The target is an antitoxin Xre/MbcA/ParS-like toxin-binding domain-containing protein from Paraburkholderia: MNDATIQTLVAVALTAQDGSGEQALRALADGCGLVAQVQTMVDESGNPAGFDASGWTCTWLMQSNPALGGQRPVGYLTTQDGRDRIANLLATAQSGAYG

The starting binder is a 118-residue nanobody (VHH): EVKLVESGGGLVQPGGSLRLSCAASGFNFNFYNMGWYRQTPGKQRDLVADIIGFDKLNYGDSVKGRFTISRDNTKNTVYLQMNSLKPEDTAVYYCAARLVFHPDYDYWGQGTQVTVSS

A model of the two together, with the target as the first chain:
Amino acid sequence: MNDATIQTLVAVALTAQDGSGEQALRALADGCGLVAQVQTMVDESGNPAGFDASGWTCTWLMQSNPALGGQRPVGYLTTQDGRDRIANLLATAQSGAYG
Amino acid sequence: EVKLVESGGGLVQPGGSLRLSCAASGFNFNFYNMGWYRQTPGKQRDLVADIIGFDKLNYGDSVKGRFTISRDNTKNTVYLQMNSLKPEDTAVYYCAARLVFHPDYDYWGQGTQVTVSS
Repeated sequence: MNDATIQTLVAVALTAQDGSGEQALRALADGCGLVAQVQTMVDESGNPAGFDASGWTCTWLMQSNPALGGQRPVGYLTTQDGRDRIANLLATAQSGAYG
Repeated sequence: EVKLVESGGGLVQPGGSLRLSCAASGFNFNFYNMGWYRQTPGKQRDLVADIIGFDKLNYGDSVKGRFTISRDNTKNTVYLQMNSLKPEDTAVYYCAARLVFHPDYDYWGQGTQVTVSS
């Protein structure tokens, strides 16, 4: 998925109020490899019954996140540096608590 | 360090209400399922309510319709609104946190006493 396509999908996800926004968000979560990352983490962590990796990831991308200064992760996906930052943020979930 | 600090417990008459709060720190709250458990002496901790993911709510059968769990991710706080309290609700109430990817709870608070008595 190229950067121009990602930028378009982020804009749709942030502005659309209908099913096109939800479809754009799902395409971002899948196409940026984030759903696969979350599924791997679930599998390695005991794989709780009924965990919806796609749904969880989509919802997480739209939540204000204190680790991002209150910004939503979805807004970072428009650049490679931003995508790397979001993947790294997700990866910290398995380390647990901050000391 | 991880901390879960409960507050809002106390003595209340049957039919009364209490609101418990659990302030969480030391971890990224967005990655954790949060729950409330209760325990009477000599018994195991029982599920009162939890929030799985962002919006899936589960309640123990004895509290459905009377208790409401909620969370505020901007304040790293989970709440338990307890209405129509009964003497059998008397217990120590514990806040608990579990990484969304884990099957078991990782952290527990110290507990807050709720006593429902005339």

The site is a largely helical, hydrophobic surface. The binder's Phe31 (CDR1) and Phe54 (CDR2) rest against target Trp56 and Trp60, while its Phe101 (CDR3) lies among target Val38, Met41, Val42, Phe51, Trp56 and Ala93. The beginning of CDR1 meets the target loop bearing Tyr98. Numbering is sequential along each chain and follows no antibody scheme. All structures are modelled, and all binding outcomes are computed from them rather than measured. Each trial modifies the baseline, meaning the best design so far.

Trial 1 puts leucine in place of Asn30 in CDR1, and the predicted binding outcome, relative to the starting design, is a gain. Asparagine only grazes target Trp56, Ser64, Asn65 and Pro66, whereas leucine settles against Asn65, suggesting that a branched, nonpolar side chain fits this edge better. Leu30 enters the baseline.

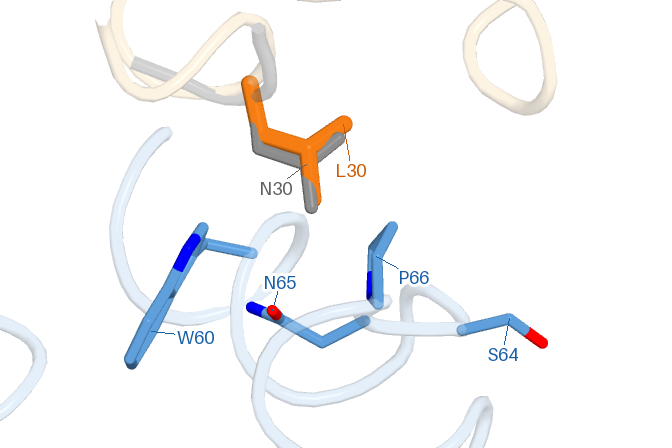
Leucine (orange, new) in place of binder Asn30 (gray, old), with target Trp60, Ser64, Asn65 and Pro66 in blue. Here and below, any dashes link polar atoms that lie close in one sampled model; only those that persist from model to model count as bonds in the text.

In trial 2, with leucine in place of Phe101, predicted binding strength is far lower than for the baseline. The CDR3 ring fills the hydrophobic patch around target Val38, Met41 and Val42, which leucine may be too small to cover. The variant cannot be placed reliably, so its contacts are unknown.

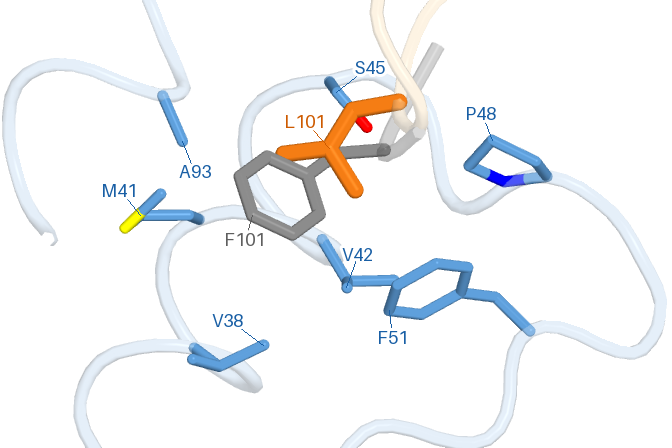
Leucine in place of binder Phe101, with target Val38, Met41, Val42 and Phe51.

Trial 3 tests histidine in place of Phe27 in CDR1: predicted binding is down against the baseline. Phenylalanine merely brushes target Gly96, and histidine finds no lasting partner. Binder Leu99, Val100 and Pro103 lose their respective contacts with target Ala93, Phe51 and Gly46, so Phe27 may support the loops indirectly.

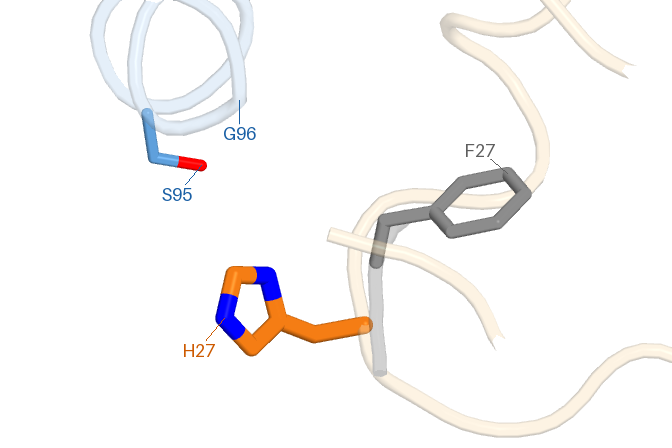
Histidine in place of binder Phe27, with target Ser95 and Gly96.

Trial 4 combines glutamine in place of Leu30, threonine in place of Leu57 and glycine in place of Pro103, and the computed outcome is a loss against the baseline. Gln30 hydrogen-bonds to target Trp60 and Asn65, while CDR2 position 57 stays off the interface. In CDR3, proline's packing against target Gly46 gives way to faint contact with Asn47 and Pro48. Added flexibility might outweigh the new bonds, but no swap is isolated.

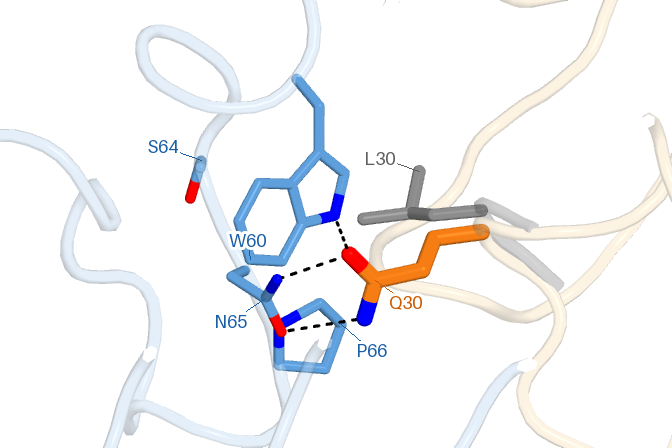
Glutamine in place of binder Leu30, with target Trp60 and Asn65.

With methionine in place of Tyr32, in trial 5, modelled binding strength seems about level with the baseline. This CDR1 position loses a marginal contact with target Gly96. Binder Phe31 gains target Leu89, and binder Leu99 trades target Ala93 for Gly96, changes that appear to balance. The baseline keeps Tyr32.

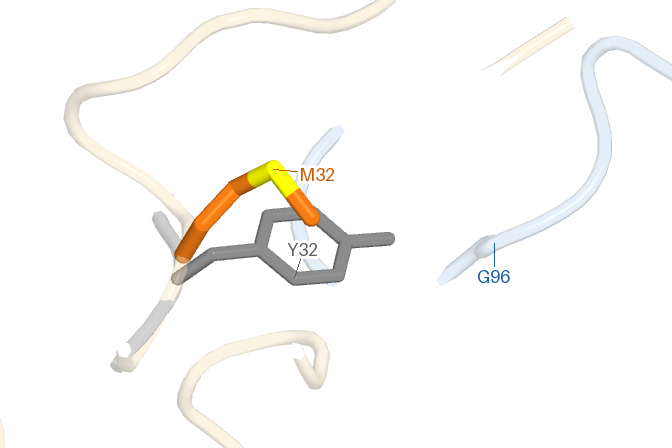
Methionine in place of binder Tyr32, with target Gly96.

Trial 6 introduces aspartate in place of Phe31, proline in place of Gly53 and glycine in place of Leu99: expected binding falls below the baseline. Phe31 nestles among target Trp56, Trp60, Leu90 and Ala93, a nonpolar surface that the charged aspartate hardly reaches. Pro53 meets target Trp56, Gly99 loses target Ala93, and the binder shifts, drawing its Phe54 off target Trp60 and Gln63. Lost hydrophobic packing is a plausible cause, though the swaps cannot be separated.

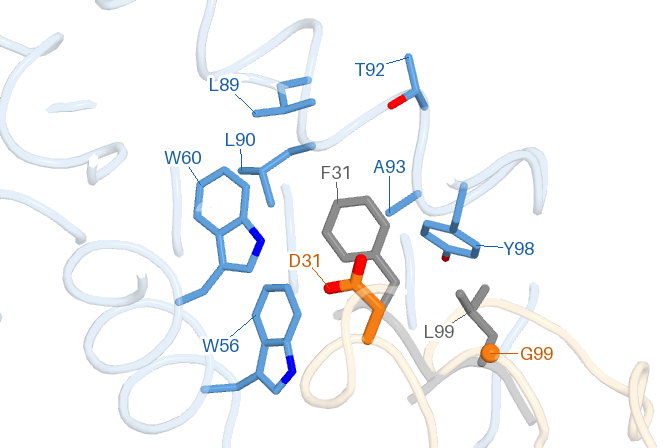
Aspartate in place of binder Phe31 and glycine in place of Leu99, with target Trp56, Trp60, Leu90 and Ala93.

For glycine in place of Leu30, in trial 7, the predicted outcome relative to the baseline is a loss. Packing against target Asn65 disappears and nothing replaces it, presumably because a side chain is needed to span the gap.

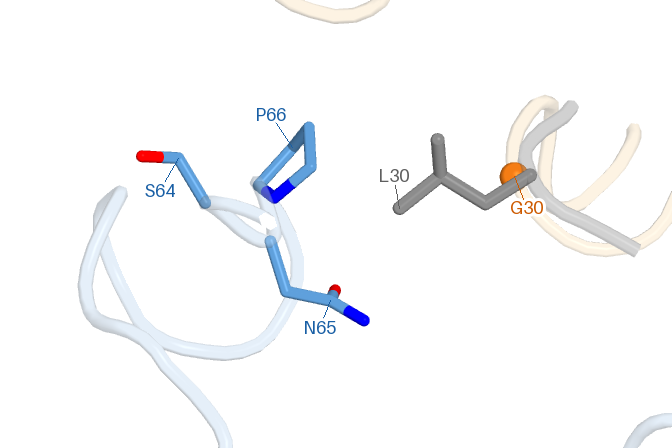
Glycine in place of binder Leu30, with target Ser64, Asn65 and Pro66.

Trial 8 has tryptophan in place of Gly26, tyrosine in place of Phe101 and threonine in place of Pro103, and computed binding strength is far below the baseline's. Beforehand, Gly26 hydrogen-bonds to target Tyr98, backbone to backbone, Phe101 occupies its hydrophobic patch, and Pro103 touches target Gly46. No dependable arrangement emerges afterward, so crowding by tryptophan or burial of the tyrosine hydroxyl remains conjecture.

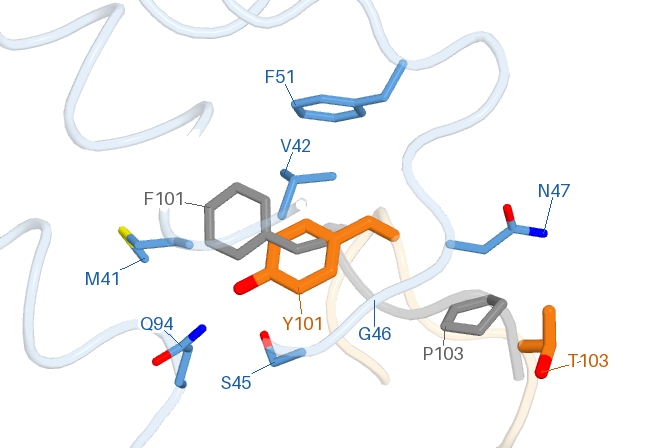
Tyrosine in place of binder Phe101 and threonine in place of Pro103, with target Met41, Val42, Gly46 and Phe51.

Trial 9 tests asparagine in place of Leu99 in CDR3: predicted binding is up against the baseline. Leucine leans on target Ala93, whereas asparagine hydrogen-bonds to that residue's backbone, probably satisfying a polar group that leucine cannot. Binder Leu30 moves from target Asn65 to Trp60, and binder His102 gains target Gln94, although Phe54 and Val100 release target Gln63 and Trp56, respectively. Asn99 is carried forward.

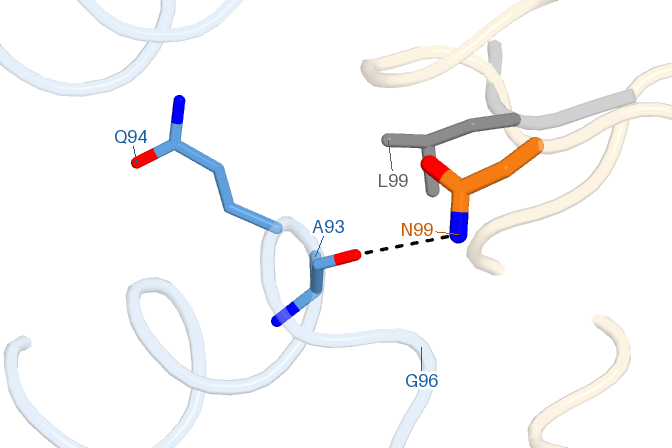
Asparagine in place of binder Leu99, with target Ala93, Gln94 and Gly96.

Trial 10 restores asparagine in place of Leu30, and the modelled outcome against the updated baseline is a large loss. Leucine now lies against target Trp60 and Gln63, while asparagine retains only Trp60. Its polar amide is likely a poorer partner for the indole ring.

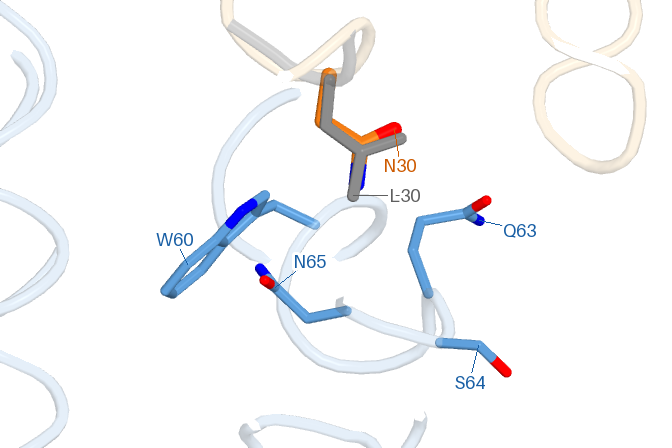
Asparagine in place of binder Leu30, with target Trp60 and Gln63.

Trial 11 has phenylalanine in place of Tyr32, aspartate in place of Gly53 and threonine in place of Lys56, and predicted binding strength is higher than for the baseline. In CDR2, glycine scarcely reaches target Trp56, but aspartate packs against both Phe51 and Trp56. Binder positions 32 and 56 shed faint contacts with target Gly96 and Gly50, and Leu30 regains target Asn65. Filling the space at position 53 may help, but the credit belongs to the set, and all three swaps join the baseline.

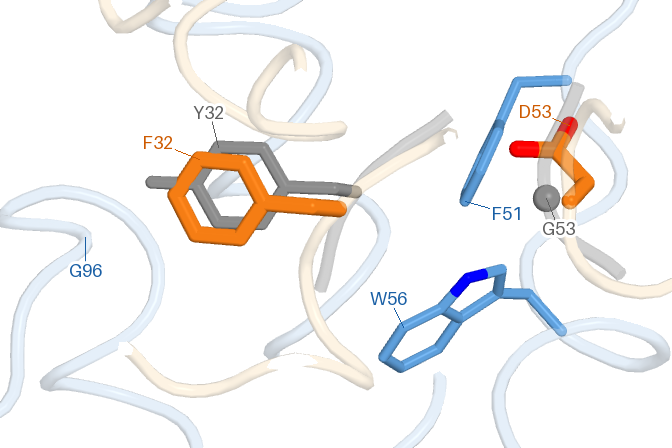
Aspartate in place of binder Gly53 and phenylalanine in place of Tyr32, with target Phe51, Trp56 and Gly96.

Trial 12 introduces valine in place of Phe27, glutamine in place of Asn28 and phenylalanine in place of Tyr105: computed binding is sharply down from the baseline. Before the swaps, Asn28 rests on target Tyr98, Phe27 skims it, and Tyr105 in CDR3 lightly meets target Ser95 and Gly96. The variant's placement is uncertain, so contacts do not explain the drop.

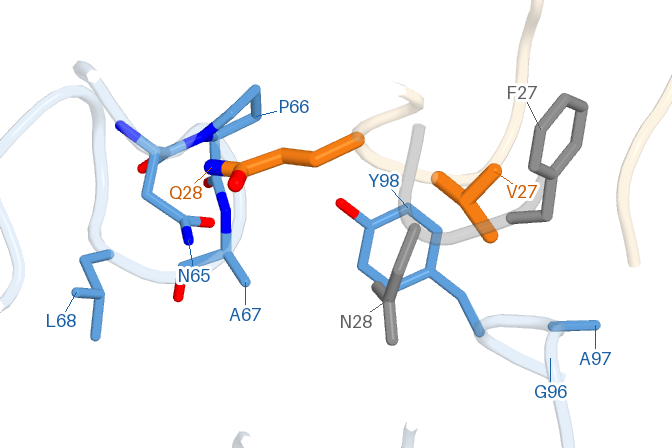
Glutamine in place of binder Asn28 and valine in place of Phe27, overlaid on the baseline's pose, with target Gly96, Ala97 and Tyr98.

Trial 13 combines valine in place of Phe27, leucine in place of Phe54 and glutamine in place of His102, and the predicted outcome is a large loss against the baseline. Leu54 keeps target Thr59 and Trp60 but loses Trp56, Val27 stays peripheral, and Gln102 settles on target Ser45. CDR3 gains hydrogen bonds to the target backbone at Gln94 and Asn47, while framework Asn73 loses its bond to target Gln63. The missing aromatic rings may matter, though neither swap is tested alone.

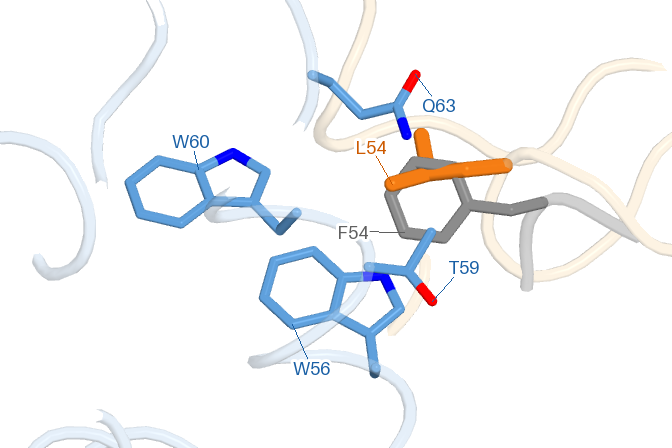
Leucine in place of binder Phe54, with target Trp56, Thr59 and Trp60.

In trial 14, with leucine in place of Phe27, histidine in place of Asn28 and leucine in place of Phe31, expected binding strength is far lower than for the baseline. These swaps alter the CDR1 residues facing target Tyr98, Trp56 and Trp60. Leucine may cover the tryptophans less well than Phe31 does, but there is no trustworthy pose to confirm this.

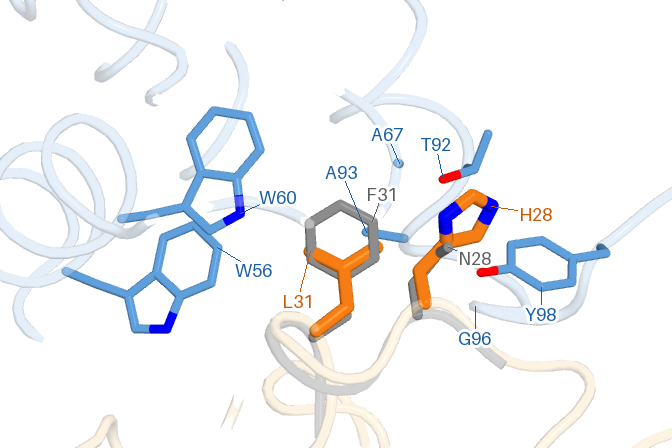
Leucine in place of binder Phe31 and histidine in place of Asn28, with target Trp56, Trp60 and Tyr98.

Trial 15 tests methionine in place of Leu30: modelled binding is down against the baseline. Leucine contacts target Trp60, Gln63 and Asn65, whereas the unbranched methionine keeps only Gln63. Shape therefore seems to matter alongside hydrophobicity.

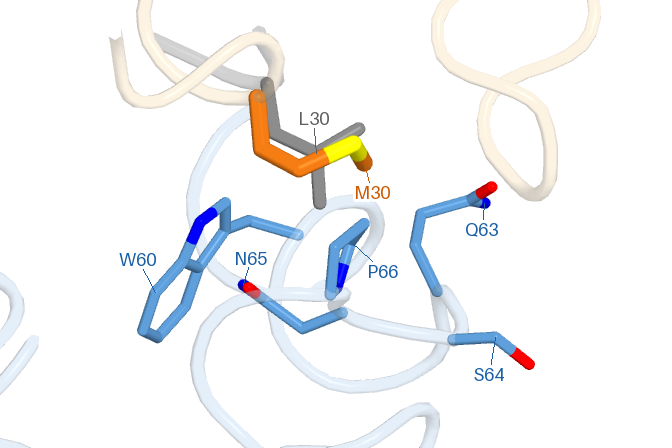
Methionine in place of binder Leu30, with target Trp60, Gln63 and Asn65.

For serine in place of His102 in CDR3, in trial 16, the computed outcome relative to the baseline is a loss. Both residues make only glancing contacts, histidine with target Ser45 and Gln94, serine with Ser45 and Pro48. The cost may be indirect: despite new contacts for binder Phe54, Val100 and Phe101, Leu30 leaves target Trp60 and Gln63, and framework Asn73 loses its hydrogen bond.

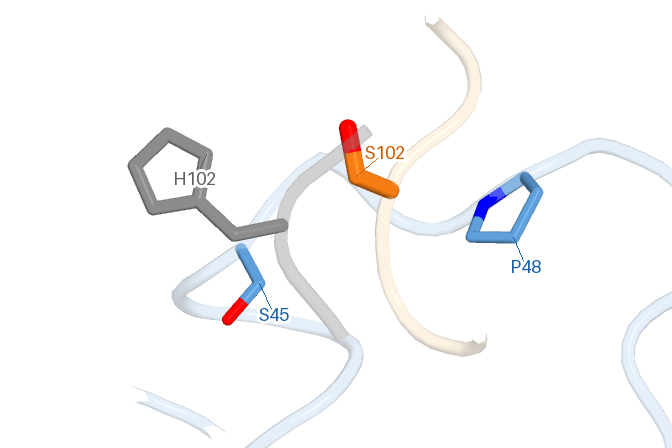
Serine in place of binder His102, with the old binder overlaid on the new pose beside target Ser45 and Pro48.

The best design is that of trial 11, which carries Leu30, Phe32, Asp53, Thr56 and Asn99 and is predicted to bind far better than the start: EVKLVESGGGLVQPGGSLRLSCAASGFNFLFFNMGWYRQTPGKQRDLVADIIDFDTLNYGDSVKGRFTISRDNTKNTVYLQMNSLKPEDTAVYYCAARNVFHPDYDYWGQGTQVTVSS

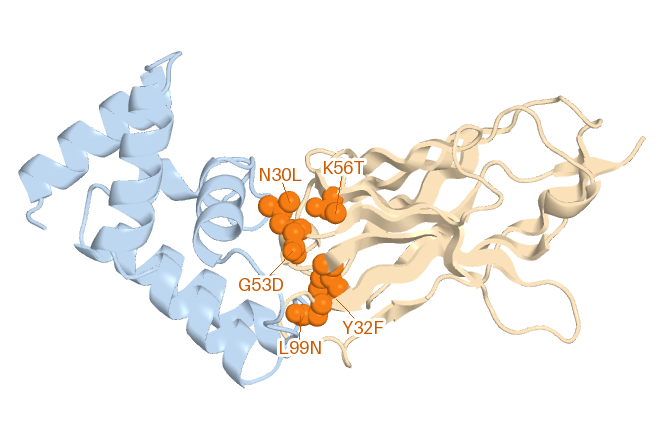
The whole final complex, with the target pale blue, the binder pale orange and side chains that differ from the start as orange spheres.

The predictions favor a binder with an aromatic centre: Phe31 and Phe54 against target Trp56 and Trp60, and Phe101 against target Val38, Met41 and Val42. Of these, only Phe101 is tested alone. Around that centre they favor a branched, nonpolar leucine at position 30 and an asparagine at 99 that can hydrogen-bond to the backbone of target Ala93. Asp53, beside target Phe51 and Trp56, is favored as a set with binder Phe32 and Thr56. Binder Asn28, Asn73 and Val100 complete the interface at target Tyr98, Gln63 and Phe51, respectively.

The predictions disfavor shrinking the central rings and putting asparagine, glycine or methionine at position 30. They also disfavor the tested replacements of binder Phe27 and His102, which seem to matter despite having little direct contact with the target.